Mutating an antibody against a Myxococcota peptidase C-terminal domain

The target is a peptidase C-terminal archaeal/bacterial domain-containing protein from Myxococcota, possibly just one domain of it.

Target sequence: MAVTYTRSSGGGSSGGGRATSATFSGSLAAGTAASHGPLAVVPGTRFELGMTGSGDPDLYLRFGAAPTAALYDCRPYKDGAAETCSLTVPAGQTQAFIAVNGYTTSTYQLNASYTTP

Starting antibody Fv, with heavy chain (HC) and light chain (LC) each numbered sequentially: VH: EVQLQESGPSLVKPSQTLSLTCSVTGDSVTLNEWSWIRKFPGNKLEYMGYIFPSGSTLYHPSLKSRISITRDTSKNQYYLQLNSVTTEDTATYYCARDKKSYWGQGTSVTVSS VL: DIVLTQSPATLSVTPGDSVSLSCRASQSVDDQLHWYQQKSHESPRLLIKYTSTLNSGIPSRFSGSGSGTDFTLSINSVETEDFGMYFCQQSRQALYTFGGGTKLEIK

A model of the two together, with the target as the first chain:
């Protein structure tokens, strides 16, 4: 499992943060899962997360705590590996937690674009 | 091709336990989320609960005290048990795999004295 | 609990008419709103997934639109096999919930 963090320099921001990006990747046996983050985020700013890959990985995003099967802020739950989350970081939340479940043997890459303090 | 088939009694007396079986072919009950859904006489559909690949479950809050969803991986089946039934549990019961929307044919259950 | 409210409860039409069915959510479900058809003595059949994506094998006279809390299923030129119940369903939050349904019936 590989994790790469990329910080944007010179990105404009308001409300006390800067634009940044992060990437994650992984391989999952069927019935297994991986966690990524938490990422430091700024309440009220946009959070964009994309997944690509093979097989049928399932993407979960939650602010403030690790997602569960019942508790998440975004779970697109689409067929195949291409999934996206696009939402505003809720008030009071400063961390984004990402999980990926493999329904089948899967590979994936995650790309997050967001504002970090 | 994924196929699901419900089986169990069509008539259950009040206060007894309703037990239903879903037989699955074309996929494993240990892979994916497997649900029980019911349709009441007024055409209202309700998710009752799910069993996840880990074996953990999530239940409708109103059923939590009397519902159990379990599975038998050697038979590739999963089960619904609903305790202390009343006439309000009269419904058609479906098993389903939500991913790509596979449904059993449904089994009609009447709760009556 | 996300409540889905469908309207109208019953829609009486002649084959060839074009119709729209409404589903309103009690809170945003983003695009995670799906439409099912259920005919008498059959299991529900997925028509539209994720607001507007036609499920495999579903005729193109069905379409979906909307976002957030307000969603529409449209049937262009209703055919006799289209009569039955239509349900919206959200998958934004577990447990998933269905709307109360719209009955499409022959006038």
């Amino acid at each position: 499992m590989a994790v790469t963090y990329t910080r944007s320099s010179g990105g404009g921001s308001s409300g006390g943060g800067r634009a940044t990006s992060a990437t994650f990747s992984g391989s999952l046996a069927a019935g297994t899962a991986a966690s990524h983050g938490p990422l430091a985020v700024v309440p009220g700013t946009r959070f964009e997360l994309g997944m690509t890959g093979s097989g049928d990985p399932d993407l979960y995003l939650r602010f403030g705590a690790a997602p569960t099967a019942a508790l998440y802020d975004c779970r697109p739950y689409k067929d195949g590996a291409a999934e996206t989350c696009s939402l505003t970081v809720p008030a009071g939340q400063t961390q984004a937690f990402i999980a990926v479940n493999g329904y089948t043997t899967s590979t994936y890459q995650l790309n997050a674009s967001y504002t970090t303090p | 091709e994924v196929q699901l088939q419900e089986s169990g009694p069509s008539l259950v007396k009040p206060s007894q336990t309703l037990s239903l079986t879903c037989s699955v072919t074309g996929d494993s009950v240990t892979l994916n989320e497997w649900s029980w859904i019911r349709k009441f006489p007024g055409n209202k559909l309700e998710y009752m609960g799910y069993i996840f690949p880990s074996g953990s479950t999530l239940y409708h809050p109103s059923l939590k005290s009397r519902i159990s969803i379990t599975r038998d991986t050697s038979k590739n089946q999963y089960y619904l048990q609903l305790n202390s039934v009343t006439t309000e549990d009269t419904a058609t019961y479906y098993c389903a795999r939500d991913k790509k929307s596979y449904w059993g044919q449904g089994t009609s259950v009447t709760v009556s004295s | 609990d996300i409540v889905l409210t469908q309207s109208p409860a019953t829609l009486s039409v002649t084959p060839g008419d074009s119709v729209s069915l409404s589903c309103r959510a009690s809170q945003s479900v983003d695009d995670q709103l799906h439409w099912y058809q259920q005919k008498s003595h059959e299991s529900p059949r997925l028509l539209i997934k994720y607001t507007s994506t036609l499920n495999s094998g579903i005729p193109s006279r069905f379409s979906g639109s909307g976002s957030g809390t307000d969603f529409t299923l449209s049937i262009n030129s209703v055919e006799t096999e289209d009569f039955g119940m239509y349900f919206c369903q959200q998958s934004r939050q577990a447990l998933y919930t269905f709307g109360g349904g719209t009955k499409l019936e022959i006038k």

All structures and outcomes here are computational predictions of the binding interface, not measurements.

The first trial mutates HC leucine 31 to phenylalanine and LC tyrosine 50 to isoleucine. Leu31, in CDR-H1, rests against target Ala30. Tyr50, in CDR-L2, hydrogen bonds to the backbone of target Pro76, Tyr77 and Lys78 and packs against the last two. When the pair is modeled, the complex is greatly destabilized, with no reliable binding pose. Isoleucine has no hydroxyl to offer that backbone, though either mutation could be responsible.

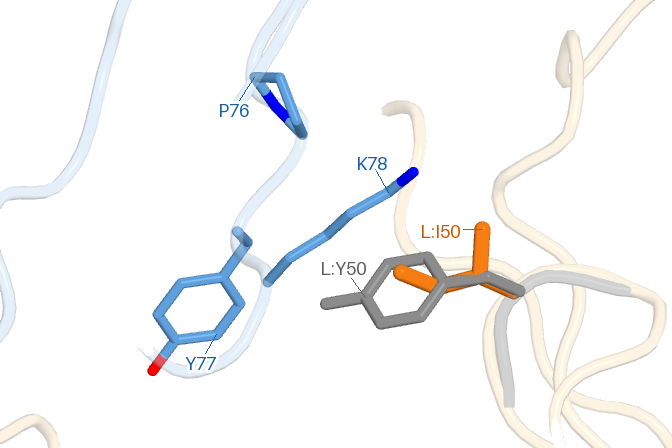
LC tyrosine 50 to isoleucine, overlaid on the parent pose, with the old side chain gray, the new one orange and target Pro76, Tyr77 and Lys78 blue. Each close-up shows one of several predicted models, with close polar atoms joined by dashes; the text follows the consensus of the predictions, so the two can differ.

The next trial changes HC leucine 31 to isoleucine and LC arginine 92 to glycine. Leu31 contacts target Ala30, while Arg92, in CDR-L3, hydrogen bonds with target Tyr72 and the backbone of Asp73. My read on the prediction is a large loss in affinity. The antibody finds no convincing placement. Glycine removes a side chain and may loosen the loop, but its effect cannot be separated from the isoleucine's.

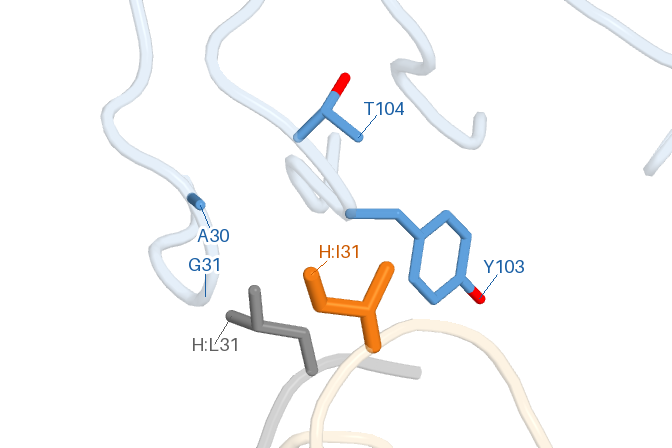
HC leucine 31 to isoleucine, near target Ala30, Gly31 and Tyr103.

HC asparagine 32 to aspartate alters a CDR-H1 residue that lies against target Tyr103. It is a predicted gain for binding. Asp32 keeps that contact and adds a hydrogen bond to target Tyr77, plausibly because a carboxylate is a good acceptor for a tyrosine hydroxyl. This variant becomes the parent sequence, the design that new mutations are built on and compared with.

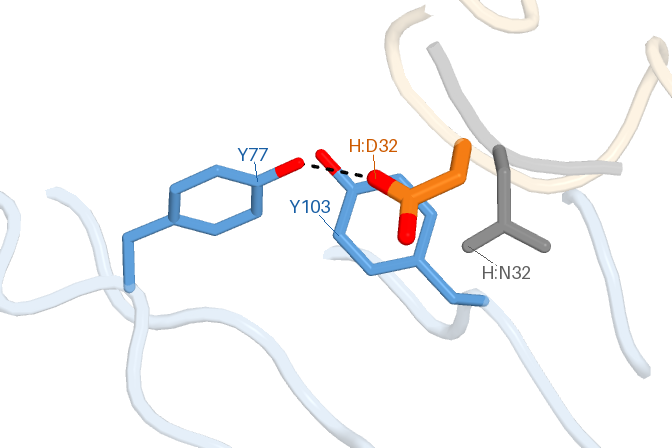
HC asparagine 32 to aspartate, with target Tyr77 and Tyr103.

LC tyrosine 50 to serine replaces a residue that now bonds to the backbone of target Pro76 and Tyr77 and leans on Lys78. The modeled complex is severely destabilized, and its pose is uncertain. Serine retains a hydroxyl, but probably holds it too far from the target loop and has no ring to pack with.

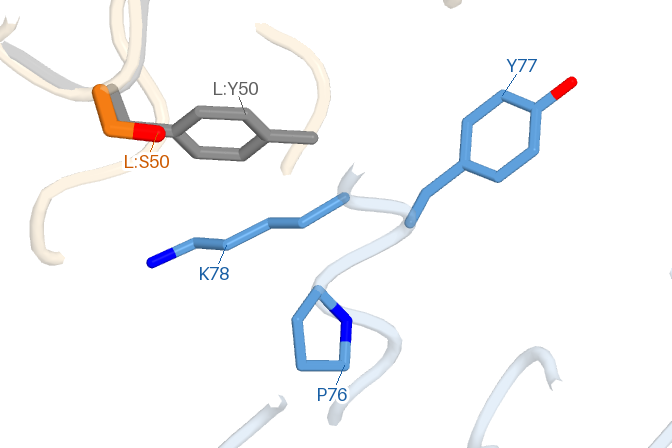
LC tyrosine 50 to serine, overlaid on the parent pose beside target Pro76, Tyr77 and Lys78.

HC glutamate 33 to isoleucine acts on a CDR-H1 residue that forms a salt bridge with target Arg75 and packs against Tyr77. I read the prediction as a steep drop in affinity. No dependable pose emerges, likely because a hydrocarbon side chain leaves the arginine without its countercharge.

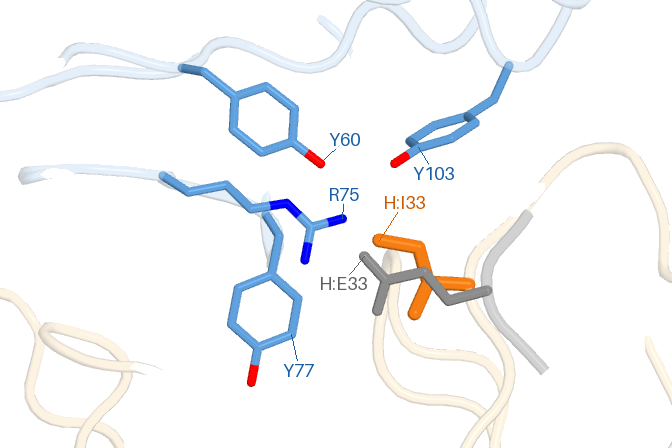
HC glutamate 33 to isoleucine, near target Arg75, Tyr77 and Tyr103.

HC aspartate 98 to tryptophan is tried with LC glutamine 93 to arginine. Asp98, in CDR-H3, only grazes target Tyr77, and Gln93, in CDR-L3, only grazes target Tyr72. The pair is a computed gain for binding. Trp98 packs against Tyr77, Arg93 stays at the fringe of Tyr72, and HC Lys100 loses contact with target Asp79. A broad ring against an exposed tyrosine is an appealing explanation, but neither mutation is tested alone. Both join the parent sequence.

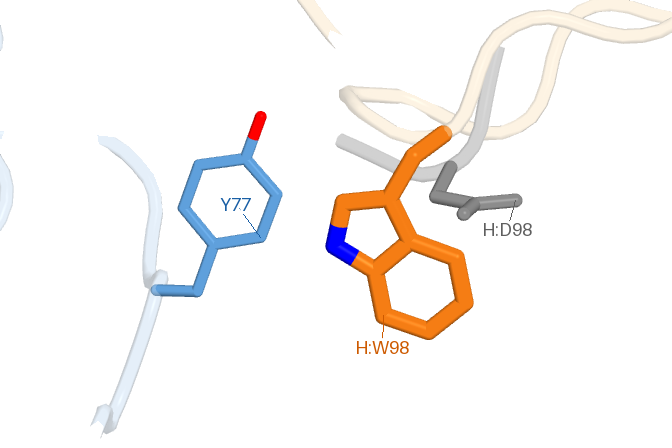
HC aspartate 98 to tryptophan, with target Tyr77.

HC leucine 58 to methionine changes a CDR-H2 residue that sits against target Ala70. In the model, the stability of the complex is essentially unaffected. Met58 makes only a glancing contact with the alanine, which suggests some tolerance at this small hydrophobic patch. The parent sequence keeps leucine.

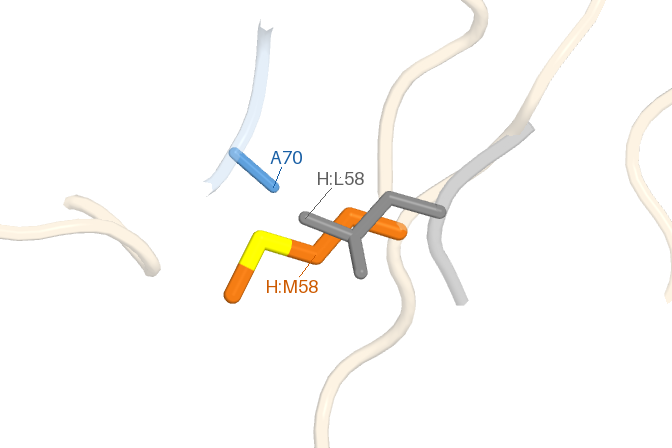
HC leucine 58 to methionine, with target Ala70.

The following trial combines HC arginine 97 to glutamate with LC aspartate 31 to leucine. Arg97, in CDR-H3, hydrogen bonds to target Tyr103, and Asp31, in CDR-L1, forms a salt bridge with target Lys78. My reading is a major loss in predicted affinity. The model cannot place the antibody with confidence. One mutation reverses a charge and the other removes one, so either or both could be the cause.

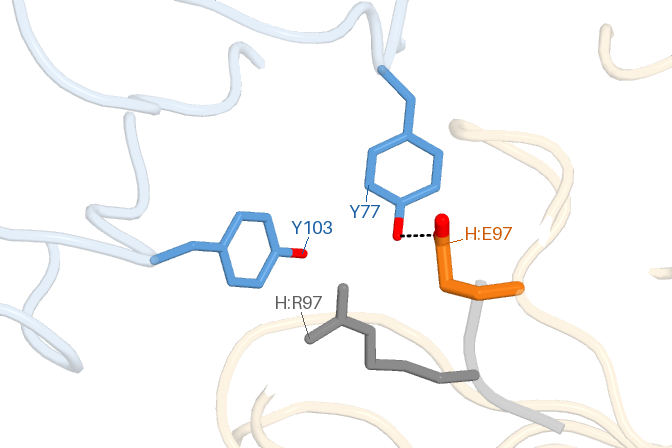
HC arginine 97 to glutamate, with target Tyr77 and Tyr103.

LC tyrosine 50 to leucine returns to the residue that bonds to the backbone of target Pro76 and Tyr77 and touches Lys78. This is a large predicted loss for binding. Leu50 packs against Pro76 and Tyr77, and LC Arg92 gains packing on target Asp73, but the tyrosine's hydrogen bonds disappear, as does the salt bridge from LC Asp31 to Lys78. Hydrophobic contact alone seems insufficient here. With serine, this suggests that the position needs both a ring and a hydroxyl.

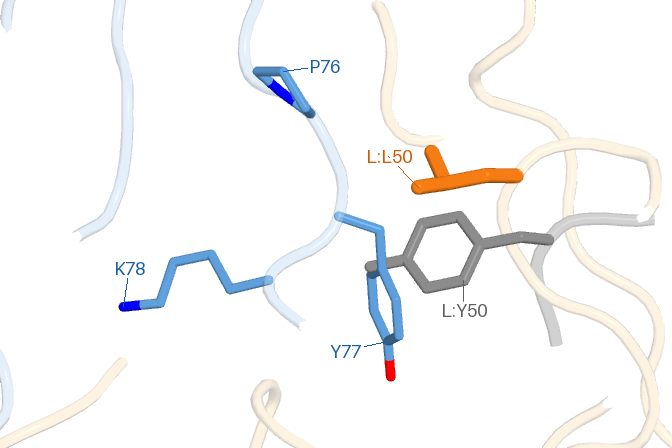
LC tyrosine 50 to leucine, with target Pro76, Tyr77 and Lys78.

HC lysine 99 to alanine shortens a CDR-H3 residue that forms salt bridges with target Asp56, Asp58 and Asp79. It also bonds to the backbone of target Lys78 and packs against Asp56, Tyr77 and Tyr103. When this is modeled, the complex is strongly destabilized and has no trustworthy pose. The lysine probably anchors the loop by bringing a positive charge into an acidic cluster, which a methyl group cannot do.

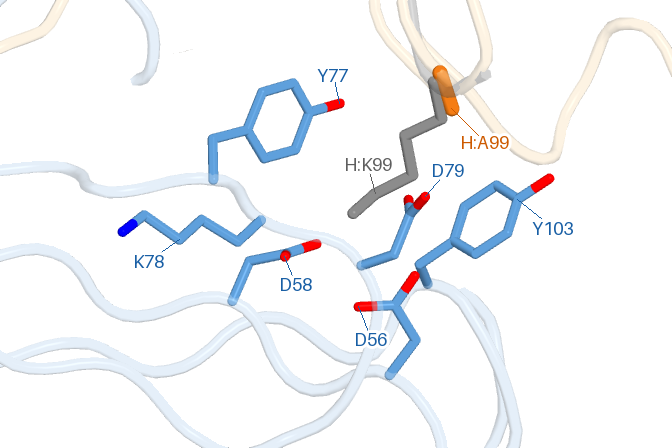
HC lysine 99 to alanine, overlaid on the parent pose among target Asp56, Asp58, Tyr77, Lys78, Asp79 and Tyr103.

HC leucine 31 to methionine is paired with LC arginine 92 to serine. Leu31 now touches target Ala30 and Tyr103, and Arg92 bonds to the backbone of target Asp73. I take the prediction as a large loss in affinity. Met31 keeps only Tyr103, and Ser92 merely brushes target Tyr72. HC Lys100 regains target Asp79, but LC Gln32 loses a hydrogen bond to the backbone of target Arg75. Both sites give up a contact, so both may contribute.

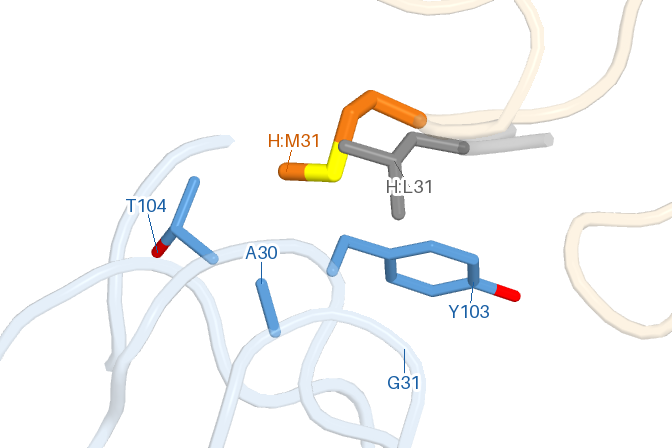
HC leucine 31 to methionine, near target Ala30, Gly31 and Tyr103.

LC tyrosine 50 to arginine puts a long, charged side chain where the ring meets target Pro76, Tyr77 and Lys78. It is a heavy loss for computed binding. Arg50 packs against Tyr77, but lacks the backbone hydrogen bonds and sits near the like charge of Lys78. The heavy chain gains some contacts, while its Asp32, Asp-facing Lys99 and Glu33 each lose one with Tyr77. Repulsion may add to the missing bonds, the deficit shared with leucine.

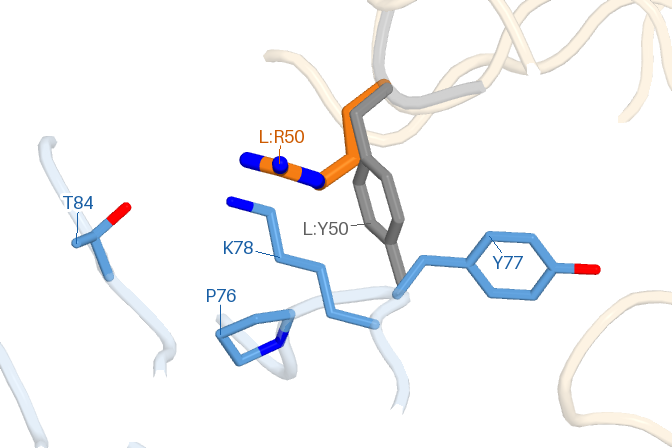
LC tyrosine 50 to arginine, with the parent overlaid on the new pose beside target Pro76, Tyr77 and Lys78.

HC phenylalanine 52 to leucine modifies a CDR-H2 residue that rests on target Ala69. The modeled complex is destabilized. Leu52 still packs on the alanine, so the contacts do not explain the loss, though a flat ring may cover this surface better.

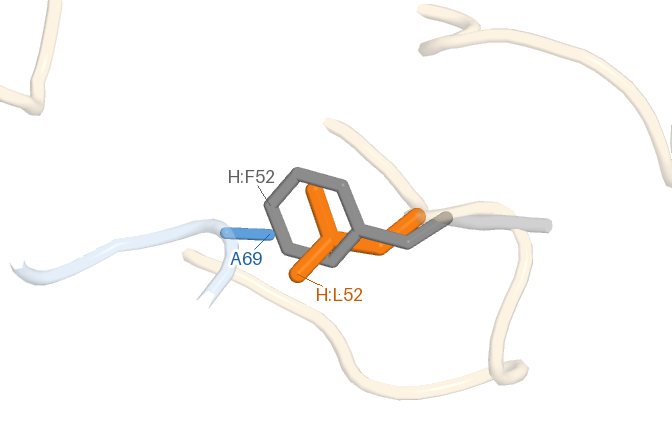
HC phenylalanine 52 to leucine, with target Ala69.

LC arginine 92 to asparagine changes, on its own, the residue that bonds to the backbone of target Asp73. My read is a loss in predicted affinity. Asn92 only skims target Tyr72, and LC Gln32 loses its bond to the target Arg75 backbone, just as in the serine variant. Arginine's length probably lets it reach Asp73 and may help position neighboring contacts.

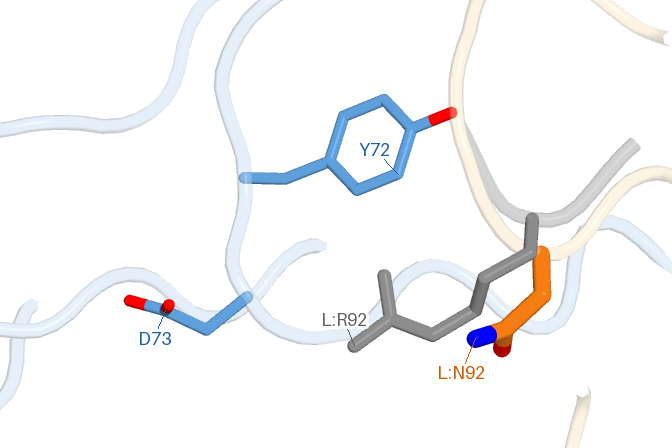
LC arginine 92 to asparagine, with target Tyr72 and Asp73.

HC leucine 31 to serine is a single mutation at the contact with target Ala30 and Tyr103. It is an expected loss for binding. Ser31 hardly reaches Tyr103, and HC Asp32 stops packing against it. New contacts from HC Glu33 to target Tyr77 and from HC Pro53 to Tyr103 apparently do not compensate. Leucine's hydrophobic bulk likely suits this spot, although the larger and similarly sized alternatives are tested only in pairs.

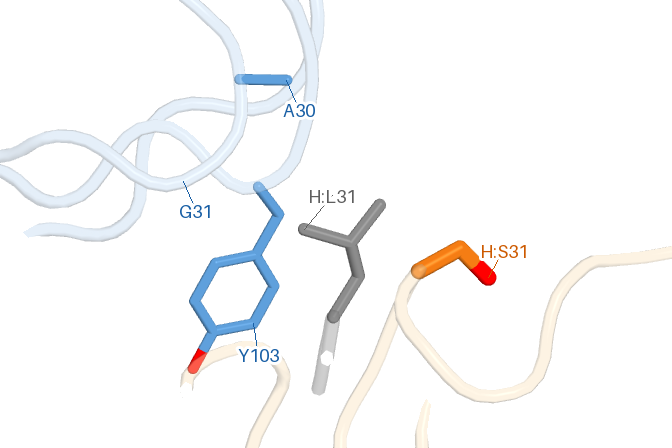
HC leucine 31 to serine, with target Ala30, Gly31 and Tyr103.

HC glutamate 33 to aspartate trims one carbon from the residue that pairs with target Arg75 and touches Tyr77. When it is modeled, the complex is stabilized. Asp33 keeps the salt bridge and gives up Tyr77, which HC Asp32 now packs against. HC Lys100 regains target Asp79, while HC Lys99 stops packing on target Tyr103. Unlike isoleucine, aspartate preserves the charge, and its shorter reach may let the loop settle better. It is carried into the parent sequence.

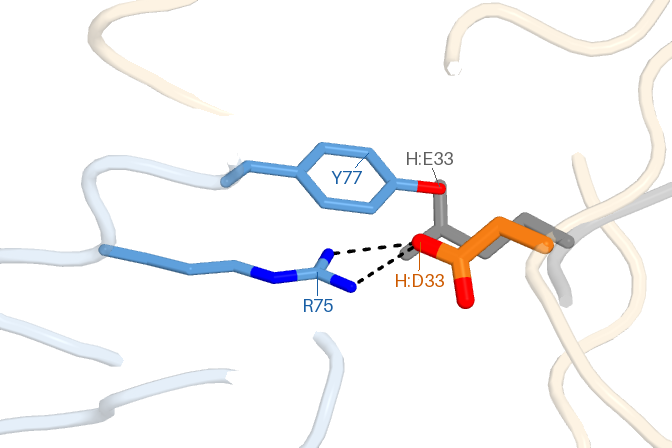
HC glutamate 33 to aspartate, with target Arg75 and Tyr77.

HC aspartate 32 to asparagine restores the starting residue at a position that bonds to target Tyr77 and packs against Tyr77 and Tyr103. I read the prediction as no real difference in affinity. Asn32 keeps the hydrogen bond and the Tyr103 contact, and HC Asp33 takes over the packing on Tyr77. Aspartate's earlier advantage therefore seems to depend on its neighbors, since an amide can now make the same bond. The parent sequence keeps Asp32.

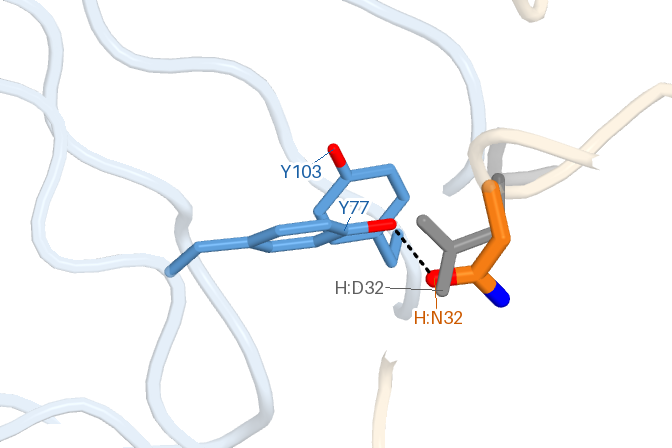
HC aspartate 32 to asparagine, with target Tyr77 and Tyr103.

The best design overall carries HC asparagine 32 to aspartate, HC glutamate 33 to aspartate, HC aspartate 98 to tryptophan and LC glutamine 93 to arginine. It is predicted to bind far better than the starting antibody, with a confidently modeled interface.

Final sequence: VH: EVQLQESGPSLVKPSQTLSLTCSVTGDSVTLDDWSWIRKFPGNKLEYMGYIFPSGSTLYHPSLKSRISITRDTSKNQYYLQLNSVTTEDTATYYCARWKKSYWGQGTSVTVSS VL: DIVLTQSPATLSVTPGDSVSLSCRASQSVDDQLHWYQQKSHESPRLLIKYTSTLNSGIPSRFSGSGSGTDFTLSINSVETEDFGMYFCQQSRRALYTFGGGTKLEIK

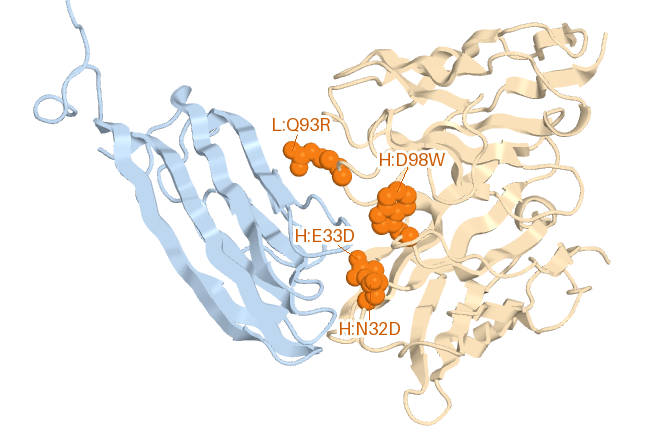
The whole final complex, with the target pale blue, the antibody pale orange and the side chains that differ from the start as orange spheres.

The predictions favor a binder that grips the target loop from Arg75 to Asp79. They prefer tyrosine at LC 50 to bond with that loop's backbone, lysine at HC 99 to meet target Asp56 and nearby acids, and an acid at HC 33, ideally aspartate, to pair with target Arg75. Target Tyr77 takes a hydrogen bond from aspartate or asparagine at HC 32 and packing from HC Trp98, whose benefit is seen only together with LC Arg93.

Around this core, the models favor leucine at HC 31 against target Ala30, phenylalanine at HC 52 and leucine or methionine at HC 58 over target Ala69 and Ala70, and arginine at LC 92 for the target Asp73 backbone. LC Arg93 and Ala94 add hydrogen bonds to target Tyr72 in the final model. The predictions argue against replacing LC Tyr50, removing the charge at HC 33 or HC 99, shrinking HC 31, HC 52 or LC 92, and changing the charged HC Arg97 and LC Asp31 together.